Student: I have two sequences here. The target is an Abi-like protein from Bacteroidales, possibly only one domain of it: MTKTATTIDEQIDLLKERGLTIQDEHKAREILLDIGYYRLGFYLFPFEKSFPNLSNRTHDYFPGATFEDAVNLYYFDFDLRLLLLRYLTRIEIAFCTALVYNLSNKYNSNSGYSENS
The starting binder is a nanobody: DVQLQESGGGSVQAGGSLTLSCTASGLVFLIPMMGWYRQAPGKERELIATILSNGKTMYKDSVQGRFIITRDNTGDNTKSTVTLQMNRLKPEDTAVYYCNTFTALGYAVTWGQGTRVTVSS

This is the structural model for those sequences.
């Protein structure tokens, strides 16, 4: 019917109308306020009957699909992004450390000790 | 990177059974869910069965009760195997069957060639 809902209660009603089970509506309201309906929509798409077709989306969900399934998928993605960020930060530090070491050794080799500081 | 390999297709008479297999290898910890899809001649590819990392399954109405998806994670972080047990097959189930995944970071996984299932009346 409509492509967007304006309030949290309207968003919940629309999801239920489309066949999505919401096990804890109070918690669902908090999650929608925190994450946002449109961002959560990316994680709801795999549970639509029309998936993976983008051209003829019906927005009706598979029987047994729950709001919590989509939230779990979102947190999986969020946790993975944090893990990757940890590794990228460690690589950056190692790279900068190697650069400083190599520049210091090149400076001592090429320039001598008594250069003007 | 995740590589997918389908197998187990073939020809069978109506009422028969087949078991399809899909092995995912590589960075399999990136896979929160796996799905089986099928494409009949002249039709669009459709999702027919899904299994989540927590073991939950979902089925399209046309296969509910006849098809069983299972996932076997052997504790090896480099491989995951998903099977589709297809029972009481009908001529309408004739299609090329594919496995694929929803990747956590939005990475696209290229569709393979699939495995052909032919059900004769």
């Amino acid at each position: 019917m409509t492509k967007t809902a304006t309030t949290i209660d309207e968003q919940i009603d629309l999801l239920k109308e489309r066949g999505l089970t919401i096990q804890d509506e109070h918690k669902a309201r908090e999650i929608l306020l925190d994450i946002g309906y449109y961002r959560l929509g990316f994680y709801l798409f795999p549970f639509e009957k029309s998936f993976p077709n983008l051209s003829n989306r019906t927005h009706d969900y598979f029987p047994g699909a729950t709001f919590e399934d989509a939230v779990n998928l979102y947190y999986f993605d969020f946790d993975l992004r944090l893990l990757l960020l940890r590794y990228l930060t460690r690589i950056e530090i190692a790279f900068c450390t190697a650069l400083v070491y190599n520049l210091s050794n090149k400076y001592n080799s090429n320039s001598g000790y008594s250069e003007n500081s | 990177d995740v590589q997918l390999q389908e197998s187990g297709g073939g020809s069978v008479q109506a009422g028969g059974s087949l078991t399809l297999s899909c092995t995912a290898s590589g960075l399999v910890f990136l896979i929160p869910m796996m799905g089986w899809y099928r494409q009949a001649p002249g039709k669009e590819r459709e999702l027919i069965a899904t299994i989540l990392s927590n073991g939950k399954t979902m089925y399209k109405d046309s296969v509910q009760g006849r098809f069983i998806i299972t996932r076997d994670n052997t504790g090896d972080n480099t491989k995951s195997t998903v099977t589709l047990q297809m029972n009481r097959l009908k001529p309408e189930d004739t299609a090329v069957y594919y496995c694929n995944t929803f990747t956590a970071l939005g990475y696209a996984v290229t569709w393979g060639q699939g495995t052909r299932v032919t059900v004769s009346s």
How does it sit on the target?

Tutor: Both chains are numbered sequentially as shown, not by an antibody scheme. Everything I say about structure or effect is computed, likely but unverified, and nothing has been measured. In the model, the nanobody covers a greasy patch edged with charge. From the binder's CDR1, Phe29 and Leu30 touch the target's Leu80, Pro32 touches its Leu73 and Phe76, and Met33 its Pro46 and Leu73. In CDR2, the binder's Leu52 lies against the target's Phe47 and Asp69, Met58 against Phe47, Gly64 and Ala65, and Lys56 forms a salt bridge with Asp69 and a hydrogen bond to the backbone of Gly64. From CDR3, Phe102 covers the target's Phe42, Tyr43, Pro46 and Leu73, Ala104 meets Phe76 and Asp77, and Leu105 meets Leu80 and Arg81. Framework residues Tyr37, Leu47 and Lys60 add contacts with the target's Pro52 and Phe62.

Student: Let me start in CDR3, with L105V. What does that change do?

Tutor: Computed binding stays about level, so the parent sequence is kept. Leu105 touches the target's Leu80 and Arg81; Val105 keeps only Leu80. Valine is shorter but still greasy, which may be why so little is lost.

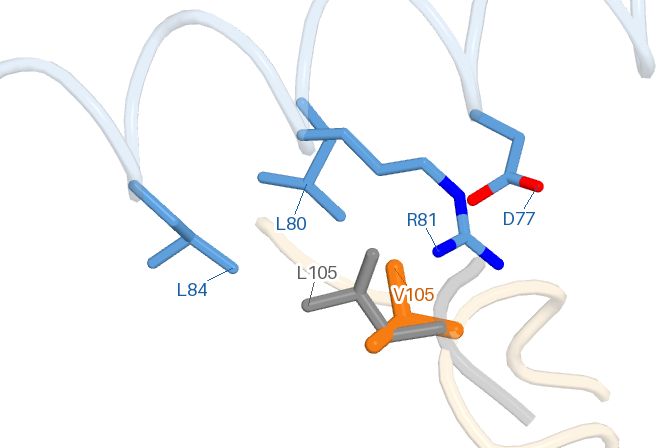
Close-up of L105V, old side chain gray and new one orange, with the target's Asp77, Leu80, Arg81 and Leu84 in blue. These views use one predicted model apiece and draw its polar contacts as dashes; a bond that most other predictions lack is treated as absent in the text.

Student: Next is Y59W, at the end of CDR2.

Tutor: A large predicted loss, and the parent sequence stands. Tyr59 only grazes the target's Phe62, and the model cannot place Trp59 with confidence. The bulkier ring may fit poorly, but so slight a contact doesn't really explain so large a drop.

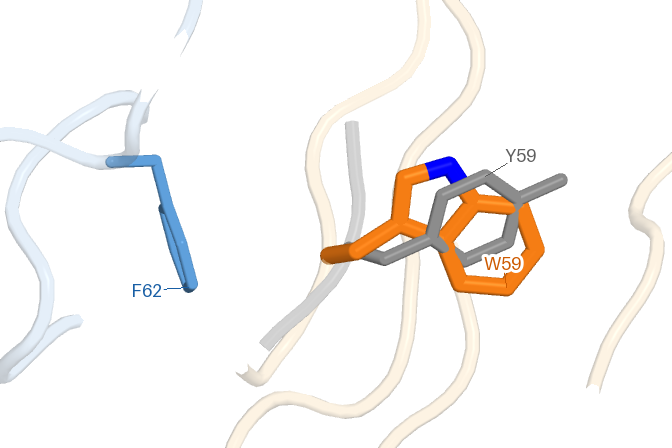
Close-up of Y59W, the mutant laid onto the earlier design's pose, with the target's Phe62.

Student: And P32L, in CDR1?

Tutor: This mutant is predicted to bind worse, so it isn't carried forward. The contacts don't say why. Leu32 still touches the target's Leu73 and Phe76, as Pro32 does. Elsewhere, the backbone of the binder's Leu105 gains a hydrogen bond to the target's Arg81, and Tyr107 gains packing and a hydrogen bond with Tyr43. Against that, the binder's Lys60 loses the target's Phe62, and Phe102 loses Leu73.

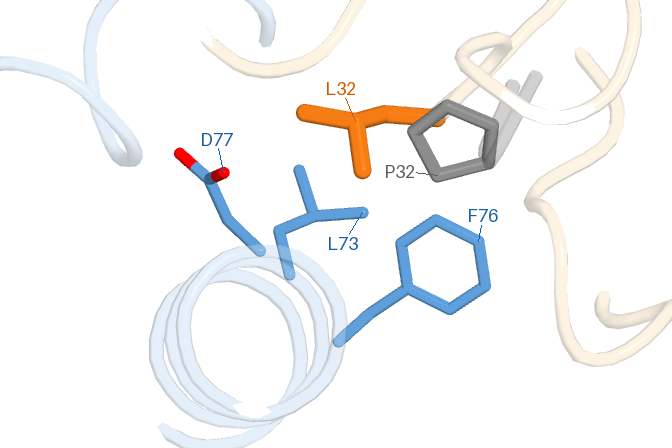
Close-up of P32L, with the target's Leu73, Phe76 and Asp77.

Student: Now two changes together, F29L/K56N.

Tutor: Predicted affinity falls, and the parent sequence remains. Leu29 actually touches more of the target than Phe29 does, reaching Phe76 and Leu83 as well as Leu80. Asn56 keeps a hydrogen bond to the target's Asp69, but the salt bridge and the bond to the backbone of Gly64 are gone. Losing the positive charge opposite Asp69 is a plausible cause, though this pair can't separate the two changes.

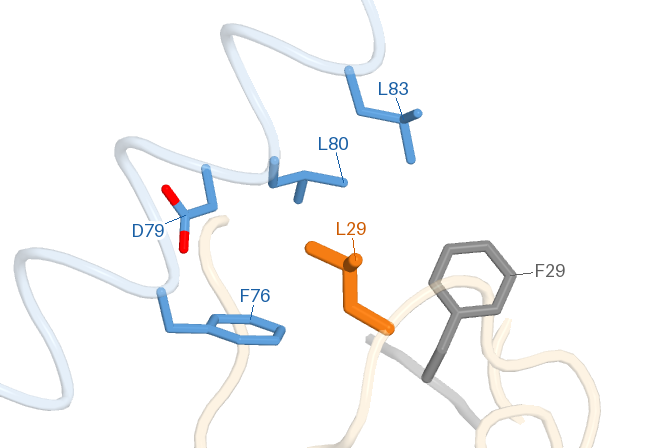
Close-up of F29L, with the target's Phe76, Asp79, Leu80 and Leu83.

Student: What about L52E, in the middle of CDR2?

Tutor: Computed binding goes down sharply; the parent sequence stays. Leu52 rests against the target's Phe47 and Asp69, while Glu52 has no placement the model trusts. The likely trouble is charge: a negative side chain is being put beside a negative Asp69 and a greasy phenylalanine.

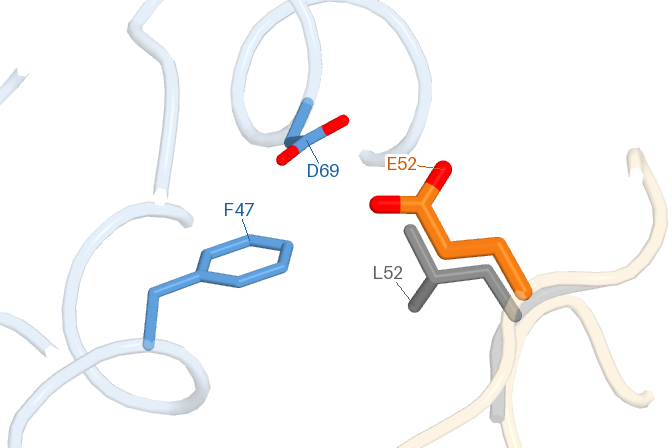
Close-up of L52E, with the target's Phe47 and Asp69.

Student: Then L30R/A108K, one change in CDR1 and one in CDR3.

Tutor: The mutant is predicted to bind worse and is dropped. Leu30 packs against the target's Leu80; Arg30 gives that up and merely brushes Phe76. Residue 108 has no steady contact with the target before or after. The binder's Ala104 gains the target's Tyr43, while Lys60 loses Phe62. Swapping a greasy side chain for a charged one beside Leu80 probably hurts, but A108K could contribute too.

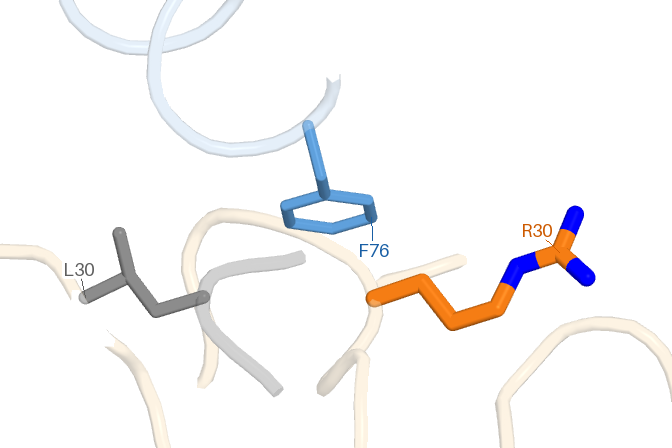
Close-up of L30R, the old binder laid onto the new pose, with the target's Phe76.

Student: Back to position 56, this time with K56H alone.

Tutor: A predicted loss, so the parent sequence holds. Lys56 has its salt bridge to the target's Asp69 and its hydrogen bond to the backbone of Gly64; His56 has no confident placement at all. Histidine is shorter and mostly uncharged at neutral pH, so it is probably a weak stand-in for lysine here.

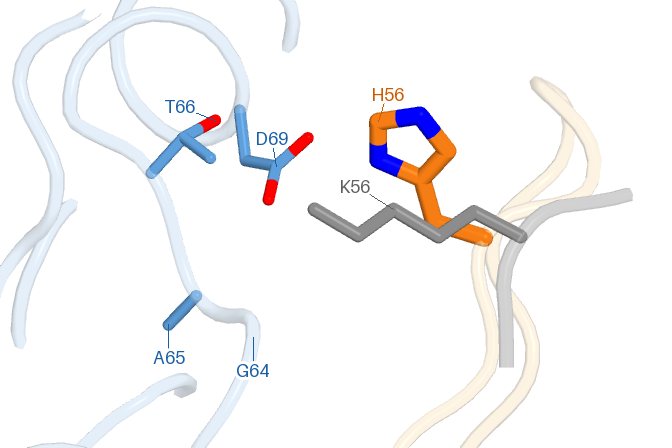
Close-up of K56H, the mutant laid onto the earlier design's pose, with the target's Gly64, Ala65, Thr66 and Asp69.

Student: P32A/G106P pairs CDR1 with CDR3. How does it fare?

Tutor: Computed binding goes up, and this mutant becomes the parent sequence. The contacts give little reason. Ala32 keeps the target's Phe76 but lets go of Leu73, the binder's Ser53 picks up Phe76, and position 106 touches nothing steadily either way. Proline is stiffer than glycine, so it might steady the loop, but the gain can't be divided between the two changes.

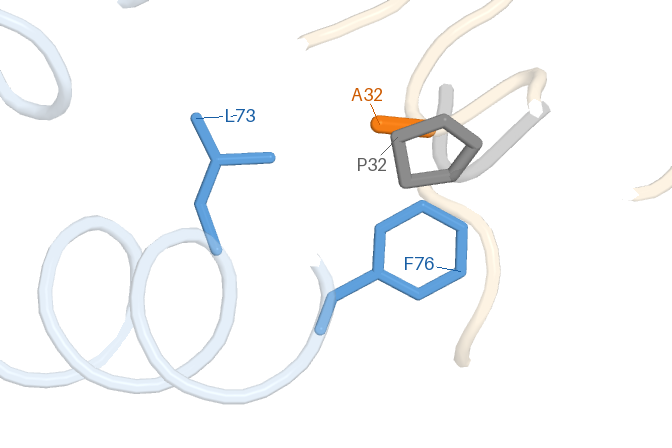
Close-up of P32A, with the target's Leu73 and Phe76.

Student: On that new parent, I'd like to look at F29W/F102I.

Tutor: Predicted affinity falls, and the parent sequence is unchanged. Trp29 holds on to the target's Leu80, just as Phe29 does. Phe102 touches the target's Pro46, Phe51 and Leu73; Ile102 loses Leu73. Around them, the binder's Leu30 comes away from Leu80, and Tyr37 loses both its packing on Pro52 and its hydrogen bond to the backbone of Phe51. Isoleucine may cover this patch less fully than the broad ring of phenylalanine, but F29W isn't ruled out.

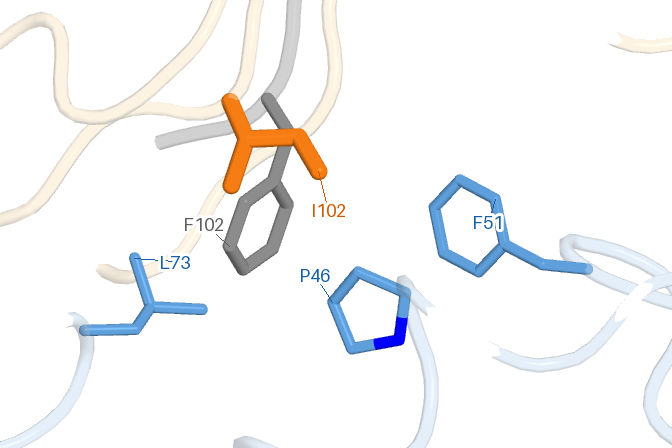
Close-up of F102I, with the target's Pro46, Phe51 and Leu73.

Student: L30S comes next, by itself.

Tutor: That costs a great deal in the prediction, and the parent sequence stays. Leu30 packs on the target's Leu80, whereas Ser30 just skims Leu80 and Phe76. Contacts further off go as well: the binder's Tyr37 with the target's Pro52, Met58 with Phe62, and Tyr107 with Phe45. A small polar side chain probably can't replace leucine's greasy contact.

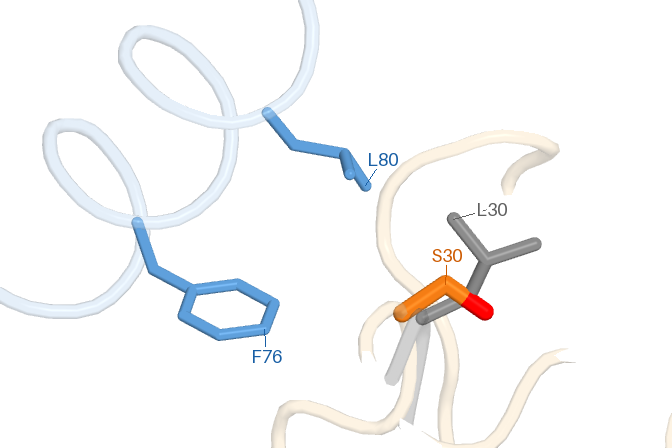
Close-up of L30S, with the target's Phe76 and Leu80.

Student: Y107F removes only a hydroxyl. Does that matter?

Tutor: It does: the mutant is predicted to bind worse, and the parent sequence is kept. Tyr107 hydrogen bonds to the backbone of the target's Phe42 and packs on Phe42 and Phe45. Phe107 packs on Phe42, Tyr43 and Asp77 but has no hydroxyl to bond with. The binder's Ala104 gains Phe76, and Leu105 loses Leu84. The missing hydrogen bond is the likeliest cost.

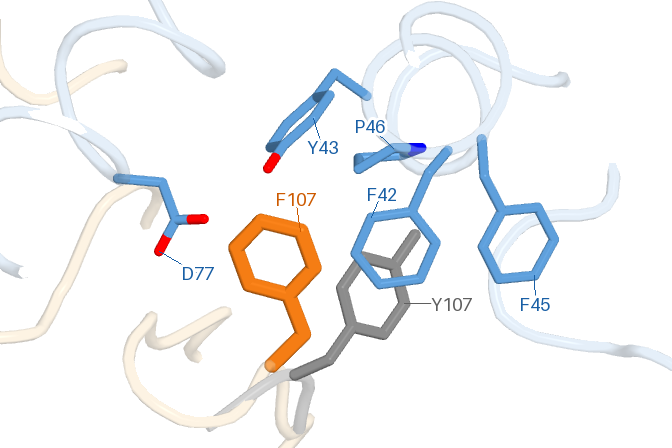
Close-up of Y107F, with the target's Phe42, Tyr43, Phe45, Pro46 and Asp77.

Student: And S53D, in CDR2?

Tutor: No real change in predicted affinity, so the parent sequence carries on. Asp53 packs on the target's Phe76 as Ser53 does, and the only difference listed is that the binder's Leu105 loses Leu84. With the main contact kept, a level result is unsurprising.

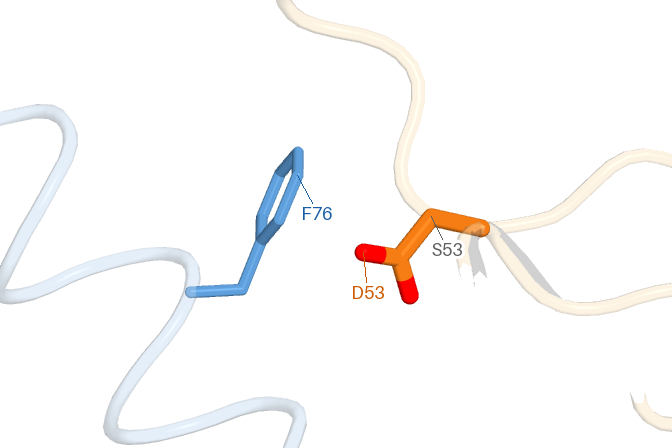
Close-up of S53D, with the target's Phe76.

Student: Now A104V, in CDR3.

Tutor: A predicted gain, and this mutant is the new parent sequence. Ala104 touches only the target's Asp77; Val104 touches Tyr43, Phe76 and Asp77. The binder's Ser53 loses its packing on Phe76 in exchange. The larger greasy side chain probably helps by covering more of the target, and since the change is made alone, the credit is its own.

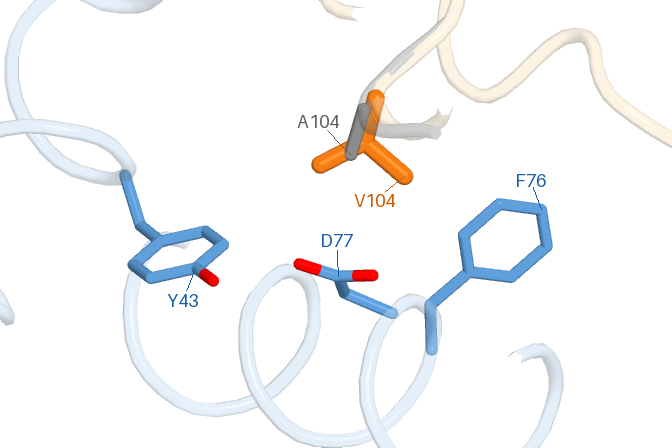
Close-up of A104V, with the target's Tyr43, Phe76 and Asp77.

Student: From there, Y59H/L105M.

Tutor: Computed binding goes down, and the parent sequence stays. Met105 keeps the target's Leu80 and Arg81 and adds Leu84, so nothing is visibly lost at that position. Tyr59 brushes Phe62 and Pro63, His59 only Phe62, and the neighboring Lys60 of the binder loses Phe62. That points mildly towards position 59, but the pair doesn't settle it.

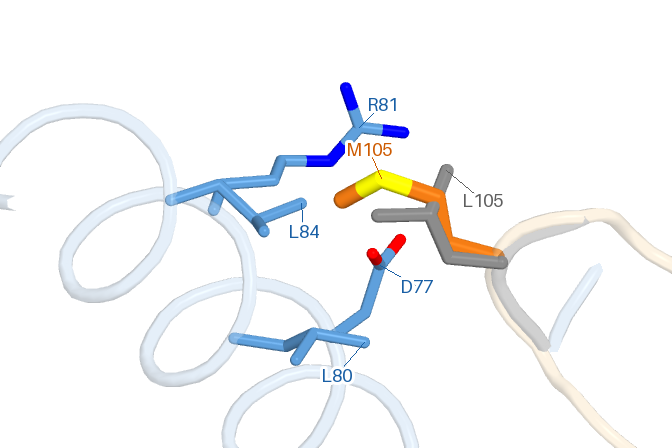
Close-up of L105M, with the target's Asp77, Leu80, Arg81 and Leu84.

Student: Y59F/Y107V touches two tyrosines at once. What happens?

Tutor: A large predicted loss; the parent sequence remains. The whole binder shifts in the model. Val107 loses the hydrogen bond to the backbone of the target's Phe42 and its packing there, and just grazes Tyr43. Phe59 has no steady contact. The binder's Phe29 and Leu30 come off Leu80, Met33 comes off Pro46, and Leu52 gains Asn72. Valine has neither a ring nor a hydroxyl, which probably hurts at 107, but Y59F may share the blame.

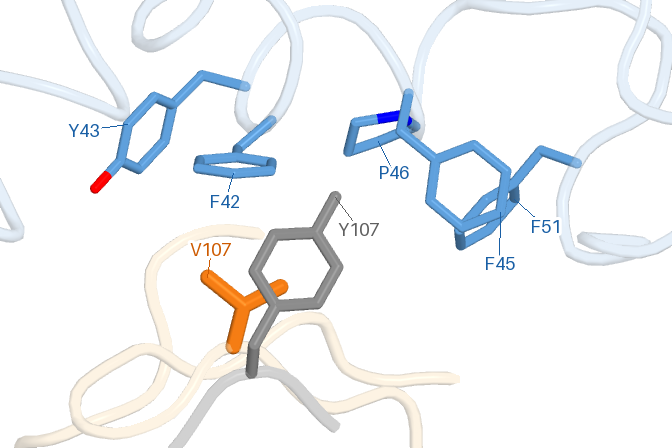
Close-up of Y107V, with the target's Phe42, Tyr43, Phe45, Pro46 and Phe51.

Student: Y107W puts a different ring at the same place.

Tutor: Predicted affinity barely moves, so the parent sequence stays as it is. Trp107 gives up the hydrogen bond to the backbone of the target's Phe42 but makes one to Asp77, and it packs on Phe42 and Tyr43. The binder's Ser53 gains Phe76, while Leu30 loses Leu80 and Val104 loses Tyr43. An aromatic ring that can still hydrogen bond seems an adequate substitute.

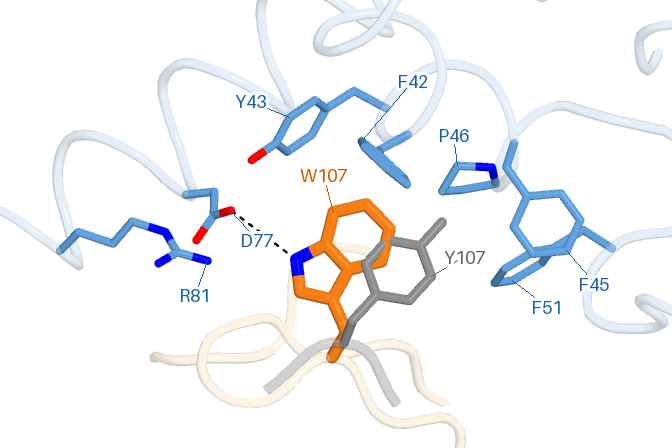
Close-up of Y107W, with the target's Phe42, Tyr43, Phe45, Pro46, Phe51, Asp77 and Arg81.

Student: What of A32N/Y59V?

Tutor: This mutant is predicted to bind far worse, and it goes no further. Asn32 trades its packing on the target's Phe76 for a hydrogen bond to Asp77, and Val59 touches nothing steadily. The binder's Leu30 loses Leu80, Tyr37 loses its bond to the backbone of Phe51, and Met33 swaps Phe47 for Phe51, though Ser53 gains Phe76. A polar side chain may suit the greasy Phe76 poorly, but the two changes can't be told apart.

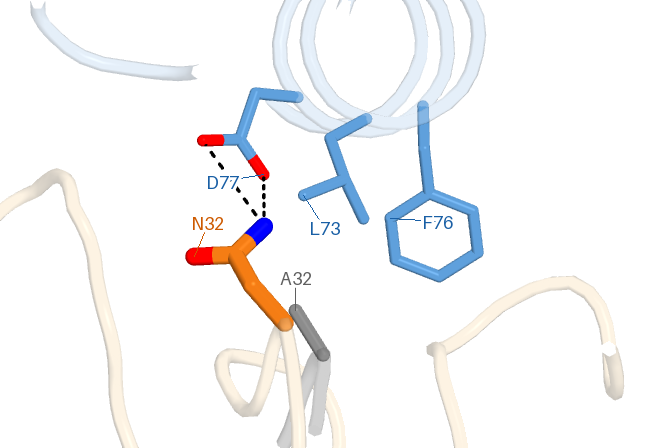
Close-up of A32N, with the target's Leu73, Phe76 and Asp77.

Student: Then K56Y/L105W.

Tutor: Another steep predicted loss, leaving the parent sequence in place. Tyr56 has no steady contact, so the salt bridge to the target's Asp69 and the bond to the backbone of Gly64 both vanish. Trp105 keeps Arg81 and gains Leu84 but loses Leu80. The binder's Tyr37, Met58 and Lys60 also lose contacts, with the target's Phe51 backbone, Gly64 and Phe62 respectively; Ser53 gains Phe76. Losing lysine's charge is a likely part of it, in a share that can't be fixed.

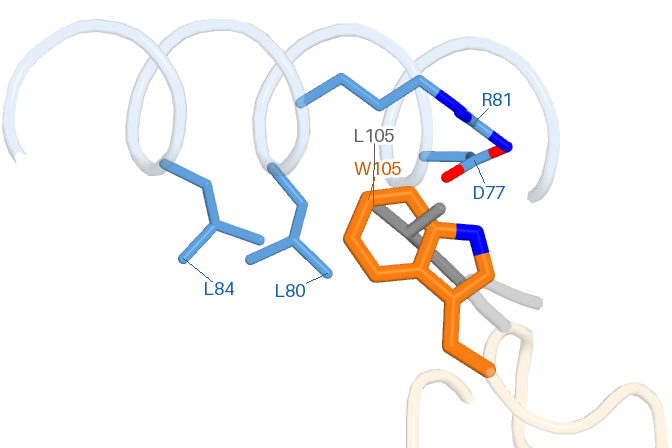
Close-up of L105W, with the target's Asp77, Leu80, Arg81 and Leu84.

Student: And S53K?

Tutor: The mutant is predicted to bind better and replaces the parent sequence. Ser53 scarcely reaches the target's Phe76 here, while Lys53 packs on it. The binder's Val104 also gains Leu73, and Phe29 loses Leu80. Lysine's longer side chain probably helps by making that contact firmer.

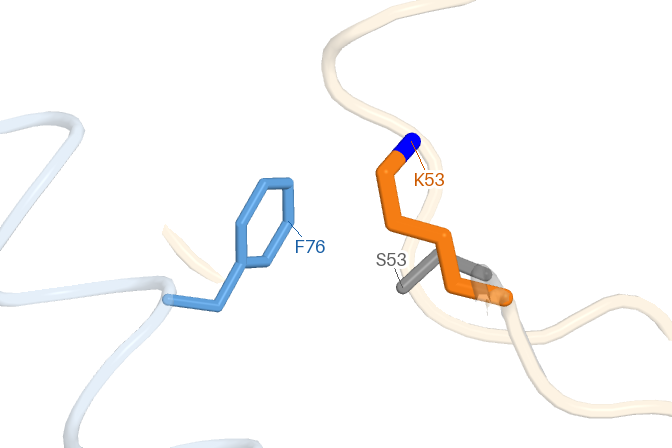
Close-up of S53K, with the target's Phe76.

Student: Where does that leave the design?

Tutor: With the best one overall. It carries P32A, G106P, A104V and S53K, and shows a large predicted gain over the start: DVQLQESGGGSVQAGGSLTLSCTASGLVFLIAMMGWYRQAPGKERELIATILKNGKTMYKDSVQGRFIITRDNTGDNTKSTVTLQMNRLKPEDTAVYYCNTFTVLPYAVTWGQGTRVTVSS

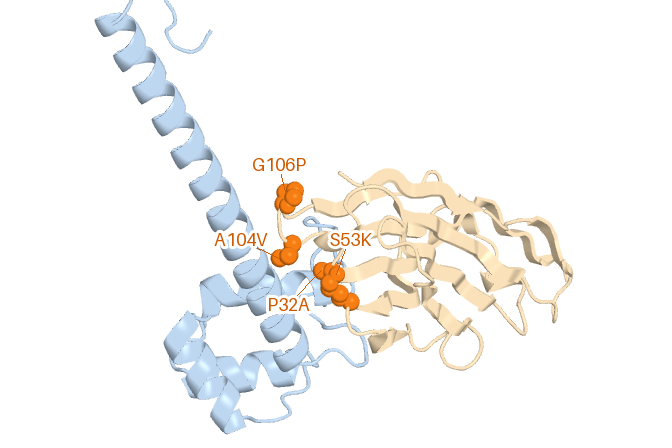
The whole final complex, target in pale blue and binder in pale orange, with the side chains that differ from the start as orange spheres.

Student: So what does this target want from a binder?

Tutor: The predictions favor a greasy center with a few well-placed polar contacts. Keep leucine at 30, against the target's Leu80: serine alone costs a lot, and arginine loses too, though alongside another change. Keep a greasy side chain at 52, by Phe47 and Asp69, and avoid a negative charge there. Keep lysine at 56 for Asp69 and the backbone of Gly64. Histidine alone is worse, and asparagine and tyrosine lose in pairs.

In CDR3, position 107 favors an aromatic ring that can also hydrogen bond: tyrosine and tryptophan come out level, phenylalanine falls behind, and valine sits in a mutant that does far worse. Position 104 favors valine over alanine, for its reach across Tyr43, Phe76 and Asp77. Phenylalanine at 102 looks worth keeping, though isoleucine is tried only alongside F29W. Position 105 is more forgiving: valine matches leucine, while methionine and tryptophan appear only in losing pairs.

Near the target's Phe76, position 53 favors a long lysine, with serine and aspartate about equal to each other. At 32, leucine is worse than proline, and alanine belongs to a winning pair whose credit can't be split with proline at 106. Asparagine there appears only in a losing pair.

Finally, leave Tyr59 alone. Tryptophan by itself does far worse, and every pair that changes this tyrosine loses, even though it hardly touches the target. The contacts don't explain that, which is a good reminder that a contact list isn't the whole story.